The target was the C-terminal helicase domain-containing protein from Clostridioides difficile.

Target sequence: MNPNINHSYLLGEIRDKFTFLRKALAATNPKKAIVFVNNEKNIEVLVSKLNYHNYKAIGIFGNMEKEDRKNAINKFKLGKAKILITTDLSARGLDIVDVSHVFNLDFPKSKNEYLHRCGRTARGNRSGNTISIITKKELDIIKDLQKEFNIVITPKTLQNGELIDIIK

Starting nanobody, numbered sequentially along the chain: QWQLVESGGGLVQAGGSLRLSCTASGFTISKYLMGWYRQTAGNEREWVAFILADGRTFYADSVKGRFTISRDNAKNTVYLQMNSLKPEDTAVYYCATHNAGSPNEFSWGQGTPVTVSS

Predicted starting complex, target first:
């Protein structure tokens, strides 16, 4: 695991995930971000809701019109869109690296997918951020990932527009 | 270029029904997310319903079971069937579309007012 990646998580309920994502995006104000979901069927709704709040998001998914897909990729590469929402499958083969933030709106299904998602940030000598929005179901998986990859995944909370470490 | 025109609003008694229409020009509605929002004076627009390009539908909790979004692709028109109307459904209703491939292509209609009397 690239040591320049900062790993963190937000714990919530499934119904809170969009609100946590939106507030985390506002708190981090990323230069470029990828948001991973496990099911592409919700990408259009998520992008629409973010852009209602002027977040400059685009989505990449399998049923997308070819011209819209090309335009979305170009706009993200050029910085015209700041947030890309996609799946692991749809991100495969996209030459999109060097994002400042990776968000796991849905936690990856496998340890290999976690590693691959993290590889989108912290290019070169730069630091990068991976922020996962989880439910209680994933707490044991978080422990297993920390052991396997020898990393710390820091619990955080949203307070007054900021991501704050949960310190005990 | 992309234009949306709503119609079908009006005055209806509580418990009644209305069907709103939104006719699109400049694009094919079956290729994009279409939706309805509503707004009362002094408040932000509230999301009501979406229909996705693949035909799946989504509803706000406040209207689930009472409202149905649908479309007629041959007429390039989206509908909102509103049943069991309540006074709190009183609002200006807006048709909207968004292209997920472009951060700036959120388009709105002019709105159609709906008043539900008690």
């Amino acid at each position: 695991m690239n040591p320049n990646i900062n790993h963190s998580y937000l714990l919530g309920e499934i119904r809170d995930k969009f609100t946590f994502l939106r507030k985390a995006l506002a708190a981090t104000n990323p230069k470029k971000a990828i948001v991973f979901v496990n099911n592409e069927k919700n990408i259009e709704v998520l992008v629409s809701k973010l852009n209602y709040h002027n977040y400059k998001a685009i989505g990449i998914f399998g049923n997308m019109e070819k011209e819209d897909r090309k335009n979305a990729i170009n706009k993200f590469k050029l910085g015209k869109a700041k947030i890309l929402i996609t799946t692991d499958l749809s991100a495969r083969g996209l030459d999109i690296v060097d994002v400042s933030h990776v968000f796991n709106l849905d936690f990856p299904k496998s340890k290999n997918e976690y590693l691959h998602r993290c590889g989108r940030t912290a290019r070169g000598n730069r630091s990068g951020n991976t922020i996962s929005i989880i439910t209680k179901k994933e707490l044991d998986i978080i422990k297993d990932l920390q052991k396997e990859f020898n990393i710390v995944i820091t619990p955080k909370t949203l307070q007054n527009g900021e991501l704050i470490d949960i310190i005990k | 270029q992309w234009q949306l025109v709503e119609s079908g609003g009006g005055l209806v008694q509580a418990g009644g029904s209305l069907r709103l229409s939104c006719t699109a020009s400049g694009f094919t509605i079956s290729k994009y997310l279409m939706g309805w929002y509503r707004q009362t004076a002094g408040n932000e627009r509230e999301w009501v319903a979406f229909i996705l390009a693949d035909g799946r539908t989504f509803y706000a909790d406040s209207v689930k079971g009472r409202f149905t979004i649908s479309r007629d692709n041959a007429k390039n028109t989206v509908y909102l069937q509103m049943n069991s109307l309540k006074p709190e459904d009183t609002a200006v209703y807006y048709c909207a579309t968004h292209n997920a491939g472009s951060p700036n292509e959120f388009s709105w209609g002019q709105g159609t007012p709906v008043t539900v009397s008690s």

Every structure and effect reported here rests on a computed prediction of the interface, not on measurement.

The first mutant had arginine in place of both Lys31 in CDR1 and Ala100 in CDR3, and it scored far below the starting design. Lys31 had rested against target Glu65, while Ala100 had nestled among target Glu44, Val47 and Phe61 and shared a backbone hydrogen bond with Gly59. No reliable complex was predicted. Crowding at position 100 seemed plausible, but neither substitution was tested alone.

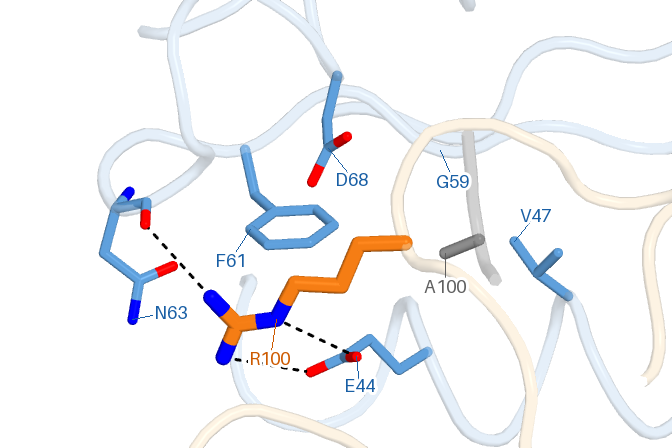
Arginine in place of Ala100 near target Glu44, Val47, Gly59 and Phe61, with the old side chain gray, the new one orange and target residues blue. Each close-up shows one of several predicted models, with close polar atoms joined by dashes; a bond that most other predictions lack is treated as absent in the text.

Aspartate in place of Gly101, in CDR3, was computed to be strongly unfavorable. The glycine had lain close to target Ile58, Asp68, Asn71 and Ala72 while hardly engaging them, and the mutant could not be placed with confidence. There was probably little room for a side chain, particularly an acidic one beside Asp68.

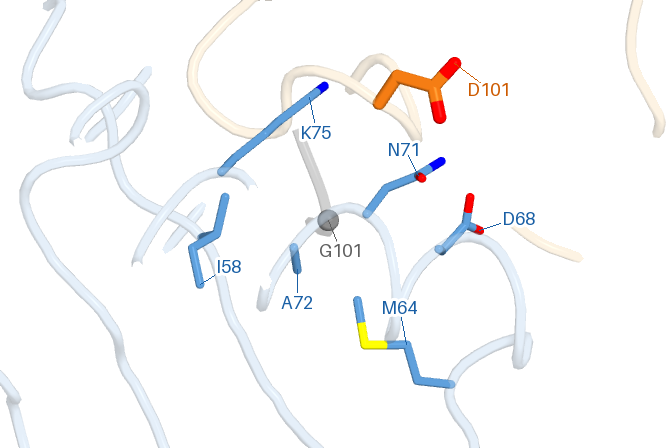
Aspartate in place of Gly101, overlaid on the earlier pose beside target Ile58, Asp68, Asn71 and Ala72.

With tyrosine in place of Leu52, in CDR2, predicted affinity was much lower. Leucine had made a hydrophobic contact with Val45 on a target helix, whereas the mutant had no dependable binding mode. The larger, more polar ring may not have fitted there.

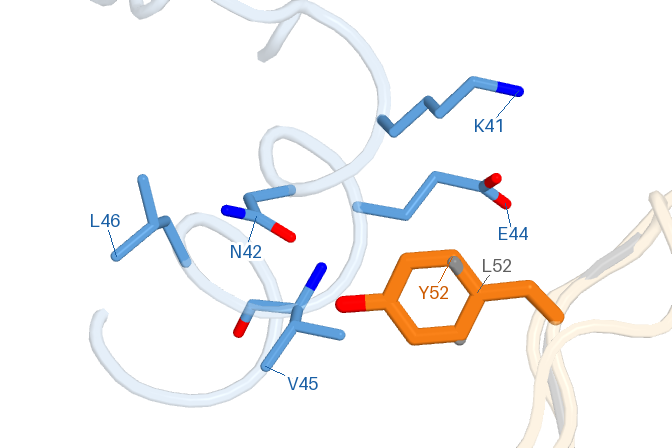
Tyrosine in place of Leu52, overlaid on the earlier pose beside target Lys41, Glu44 and Val45.

Glutamate in place of Phe58, also in CDR2, scored above the starting design and was carried forward. Both side chains lay against target Val45, so that contact did not require a ring. Elsewhere, binder Lys31 gained a salt bridge to target Glu65, and binder Tyr32 settled against target Asp68. The benefit may therefore have come from a small change in how the nanobody sat.

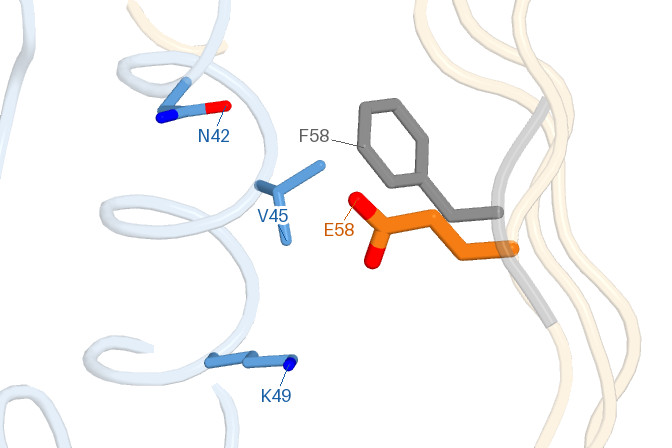
Glutamate in place of Phe58, with target Asn42, Val45 and Lys49.

Tyrosine in place of Ser102, in CDR3, was predicted to be helpful and joined Glu58 in the best design so far. The serine's hydrogen bond to target Lys75 gave way to tyrosine packing against Asp68 and Asn71 on the same helix. The backbone of binder Gly101 also gained hydrogen bonds to target Asn71 and Ala72, suggesting that the broad ring helped seat the loop.

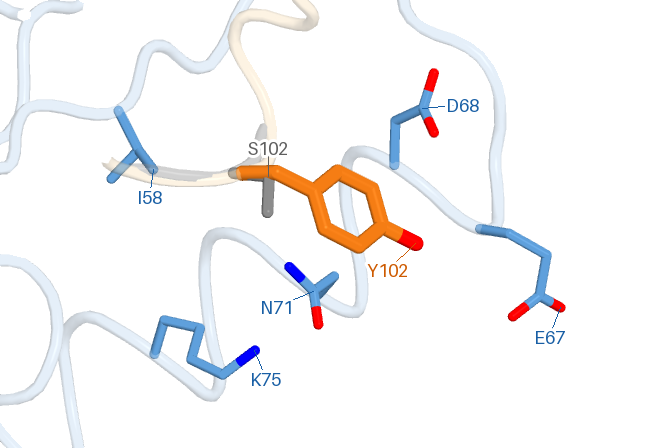
Tyrosine in place of Ser102, with target Asp68, Asn71 and Lys75.

Serine in place of Phe50, in CDR2, was expected to reduce affinity relative to the best design so far. The phenyl ring had covered target Val45 and Lys49, but serine made no lasting contact. It was probably too short and polar to replace that nonpolar surface.

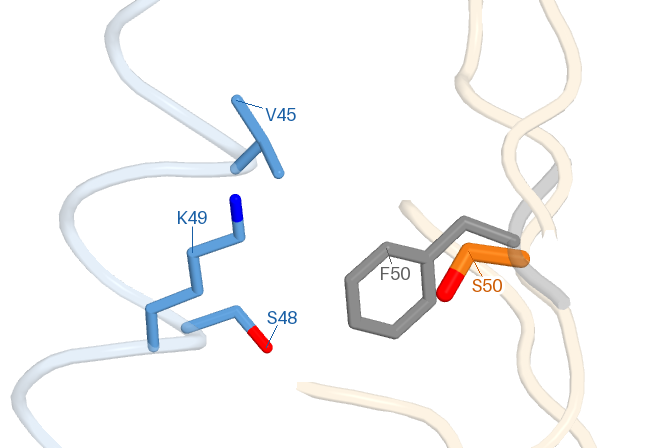
Serine in place of Phe50, with target Val45, Ser48 and Lys49.

Aspartate in place of Gly101 was tried again, now alongside Glu58 and Tyr102, and scored far below the best design so far. Here the glycine backbone had been hydrogen-bonded to target Asn71 and Ala72. The mutant yielded no trustworthy complex, consistent with an approach too close to admit aspartate.

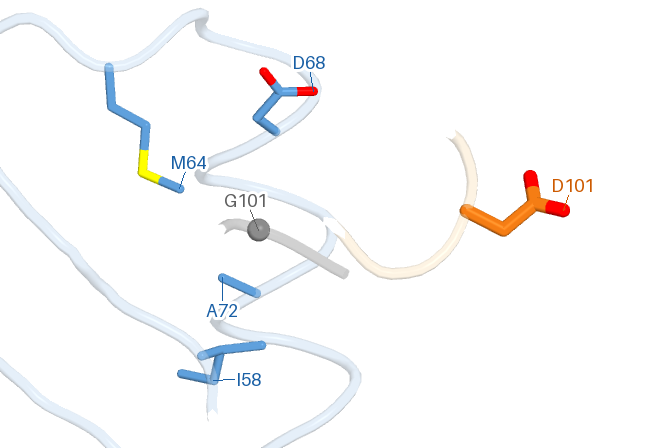
Aspartate in place of Gly101, overlaid on the earlier pose beside target Ile58, Met64, Asp68 and Ala72.

Alanine in place of Gly101 was predicted to be very harmful. It touched target Asp68 and kept the backbone bond to Asn71, but lost the one to Ala72. Binder Lys31, Tyr32 and Ala100 also lost contacts with target Glu65, Asp68 and Phe61, respectively. Since one methyl group did this much, the glycine preference probably reflected space or backbone shape more than charge.

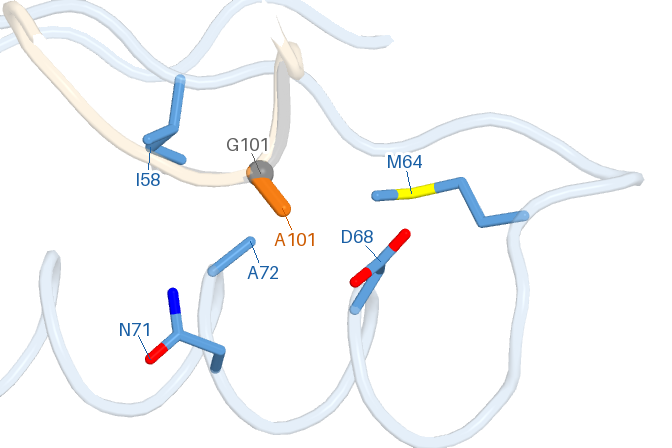
Alanine in place of Gly101, with target Asp68, Asn71 and Ala72.

Tyrosine in place of Asn104, in CDR3, was computed to be unfavorable. Asparagine had only grazed target Asn51, while tyrosine lay against Asn54 and Lys56 and hydrogen-bonded to the Asn54 backbone. However, binder Lys31 lost its packing with target Glu65, and binder Gly101 its bond to target Ala72. The new contacts apparently did not repay those losses.

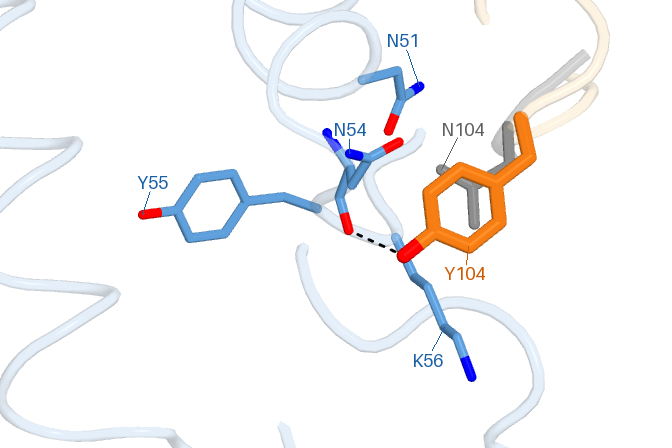
Tyrosine in place of Asn104, with target Asn51, Asn54 and Lys56.

The next mutant combined serine in place of Ala53, in CDR2, with leucine in place of Phe106, in CDR3. Predicted affinity was higher, and both substitutions were kept. Alanine had scarcely reached target Glu44, whereas serine hydrogen-bonded to it through both backbone and side chain. Leucine preserved the ring's contacts with target Ser48, Asn51 and Tyr52, while binder Tyr102 lost its packing with target Asp68. The new bonds offered a plausible explanation, but the two effects could not be separated.

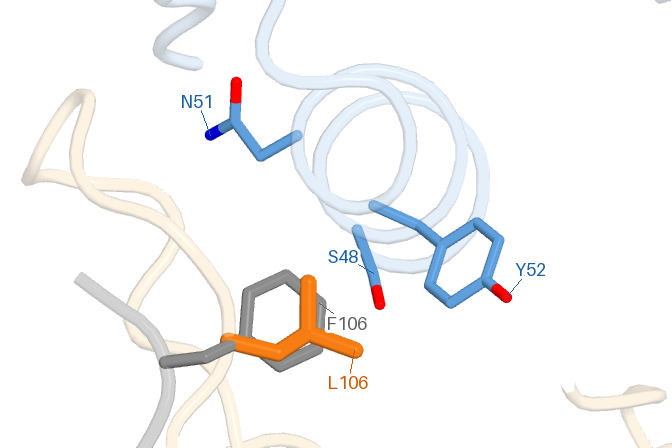
Leucine in place of Phe106, with target Ser48, Asn51 and Tyr52.

Tyrosine in place of Leu33, in CDR1, scored far below the best design so far. Leucine had fitted against Glu44, Val45 and Ser48 on one face of a target helix, and the mutant found no convincing position. As at binder position 52, tyrosine was probably too bulky for a spot suited to a branched aliphatic side chain.

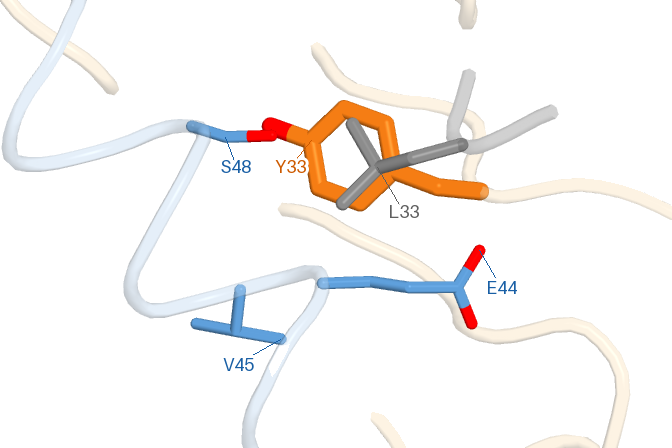
Tyrosine in place of Leu33, with target Glu44, Val45 and Ser48.

Aspartate in place of Gly101, repeated with Ser53 and Leu106 present, was expected to reduce affinity sharply. The glycine had still held its backbone bonds to target Asn71 and Ala72, and again no reliable complex emerged. Gains elsewhere had not made this position more tolerant of aspartate.

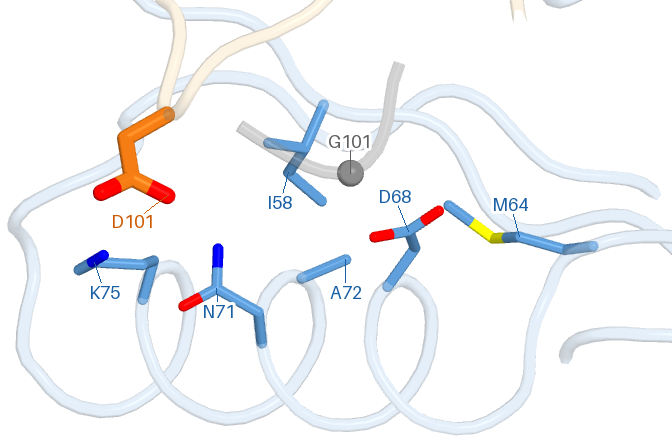
Aspartate in place of Gly101, overlaid on the earlier pose beside target Asp68, Asn71, Ala72 and Lys75.

Phenylalanine in place of Tyr32, in CDR1, was computed to be highly unfavorable, and its placement on the target was uncertain. The tyrosine had hydrogen-bonded to target Asp68 in the starting design but only brushed Glu44 and Asp68 in the best design so far. The hydroxyl seemed to matter, although such light contacts did not explain so large a loss.

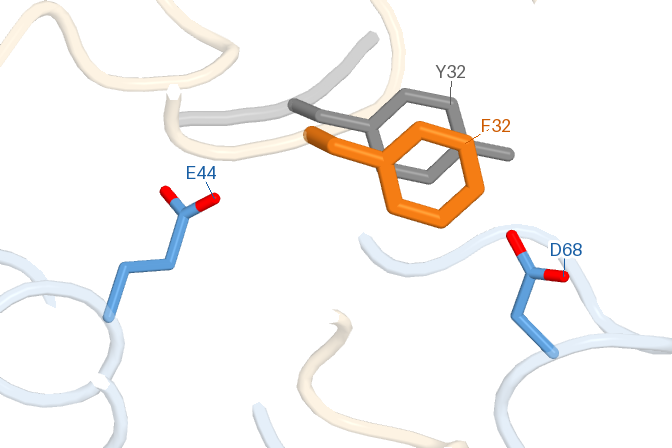
Phenylalanine in place of Tyr32, with target Glu44 and Asp68.

With aspartate in place of His98, in CDR3, predicted affinity was far lower. Histidine had lain against target Val47, Ser48 and Asn51 and hydrogen-bonded to Asn51. The mutant had no well-defined binding mode. A short carboxylate probably could not supply the ring's packing and would have been costly to bury.

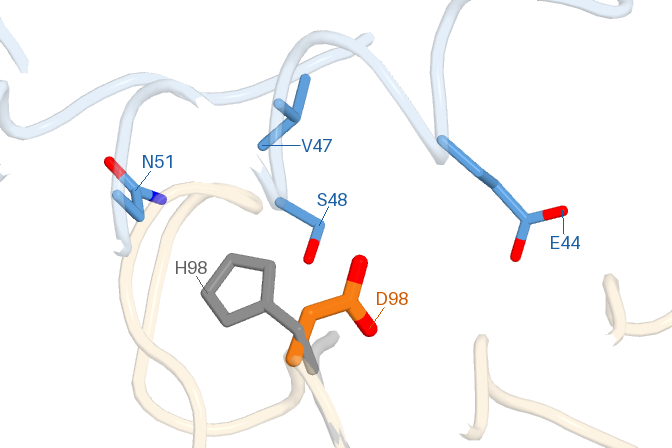
Aspartate in place of His98, overlaid on the earlier pose beside target Val47, Ser48 and Asn51.

Proline in place of Ala100 was predicted to be very harmful. It retained the contacts with target Val47 and Phe61 and the backbone bond to Gly59, and binder Asn104 gained a contact with target Lys56. Yet binder Gly101 lost its bond to target Ala72, while binder Arg45 and Leu106 lost packing with target Tyr52 and Asn51, respectively. The rigid proline may have distorted CDR3 and shifted the wider interface.

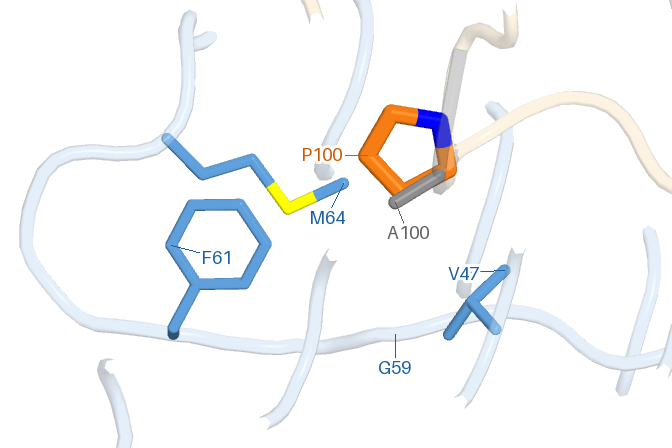
Proline in place of Ala100, with target Val47, Gly59 and Phe61.

Arginine in place of Tyr32 scored far below the best design so far. The tyrosine had only skimmed target Glu44 and Asp68, and although a positive charge might have complemented those acids, no credible complex was predicted. Together with the phenylalanine result, this suggested a need for both ring and hydroxyl, for reasons the contacts left unclear.

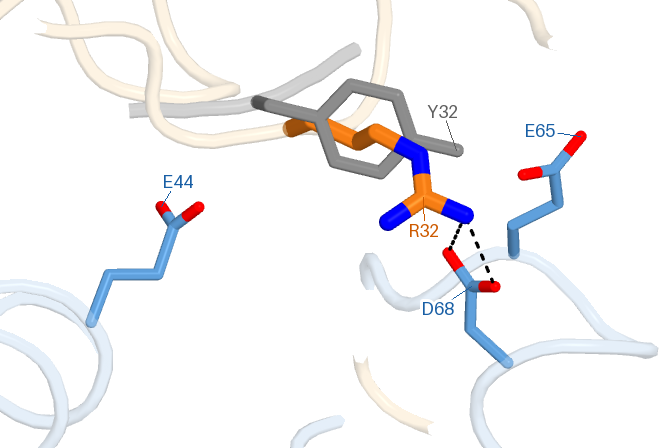
Arginine in place of Tyr32, with target Glu44, Glu65 and Asp68.

Arginine in place of Glu105, in CDR3, was predicted to be harmless but brought no clear gain and was not kept. Glutamate had made only marginal contact with target Asn51 and Asn54, and arginine leaned against Asn54. Tolerance of a charge reversal suggested a peripheral position.

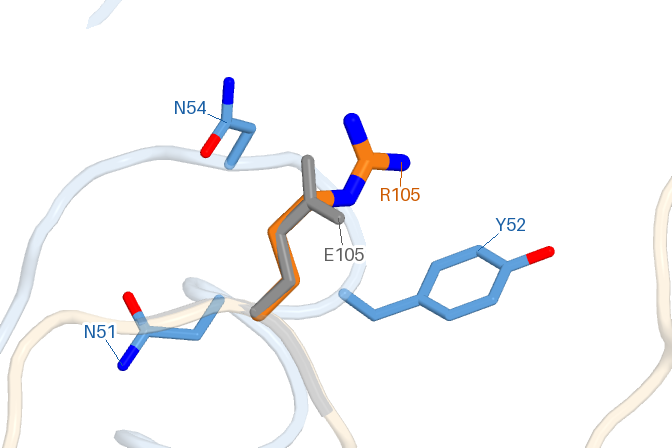
Arginine in place of Glu105, with target Asn51, Tyr52 and Asn54.

The best design overall carried serine in place of Ala53, glutamate in place of Phe58, tyrosine in place of Ser102 and leucine in place of Phe106. It scored far above the starting design, and its interface was predicted with confidence.

Final sequence: QWQLVESGGGLVQAGGSLRLSCTASGFTISKYLMGWYRQTAGNEREWVAFILSDGRTEYADSVKGRFTISRDNAKNTVYLQMNSLKPEDTAVYYCATHNAGYPNELSWGQGTPVTVSS

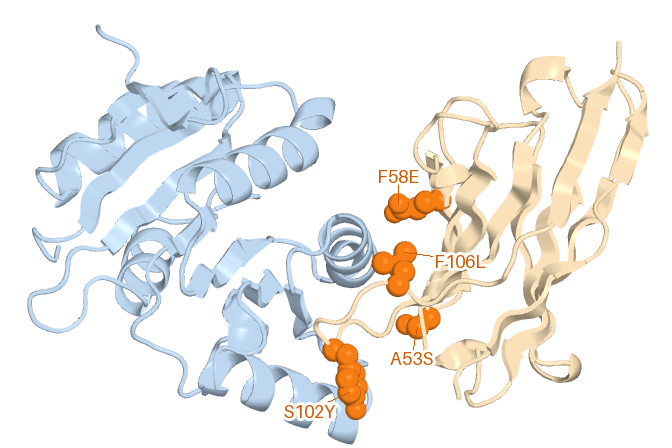
The whole final complex, with the target pale blue, the binder pale orange and side chains that differ from the start as orange spheres.

The predictions favored a binder that covered the target helix from Lys41 to Tyr52 with closely fitting, mostly nonpolar side chains. On the binder, that meant leucines at 33 and 52 and phenylalanine at 50 around target Val45, with histidine at 98 packing against and bonding to target Asn51. Framework Tyr37, Arg45 and Trp108 gathered around target Tyr52 but were never varied. Glutamate was preferred to phenylalanine at 58, and a small hydrogen-bonding serine at 53 was favored jointly with leucine at 106.

In CDR3, the predictions favored alanine at 100 against the target strand at Gly59, then glycine at 101 and tyrosine at 102 against the helix bearing target Asn71. Binder Asn99 and Pro103 made flanking contacts and went untested. In CDR1, Tyr32 was best retained despite its sparse contacts.

The predictions argued against a side chain at binder position 101, proline at 100, tyrosine at 33, 52 or 104, serine at 50 and aspartate at 98. Arginine at 100 remained suspect, though it was tried only in a pair. Light contact was a poor guide to which positions were free to change: Glu105 tolerated a reversed charge, while every substitution tried at Tyr32 or Gly101 was computed to be strongly unfavorable.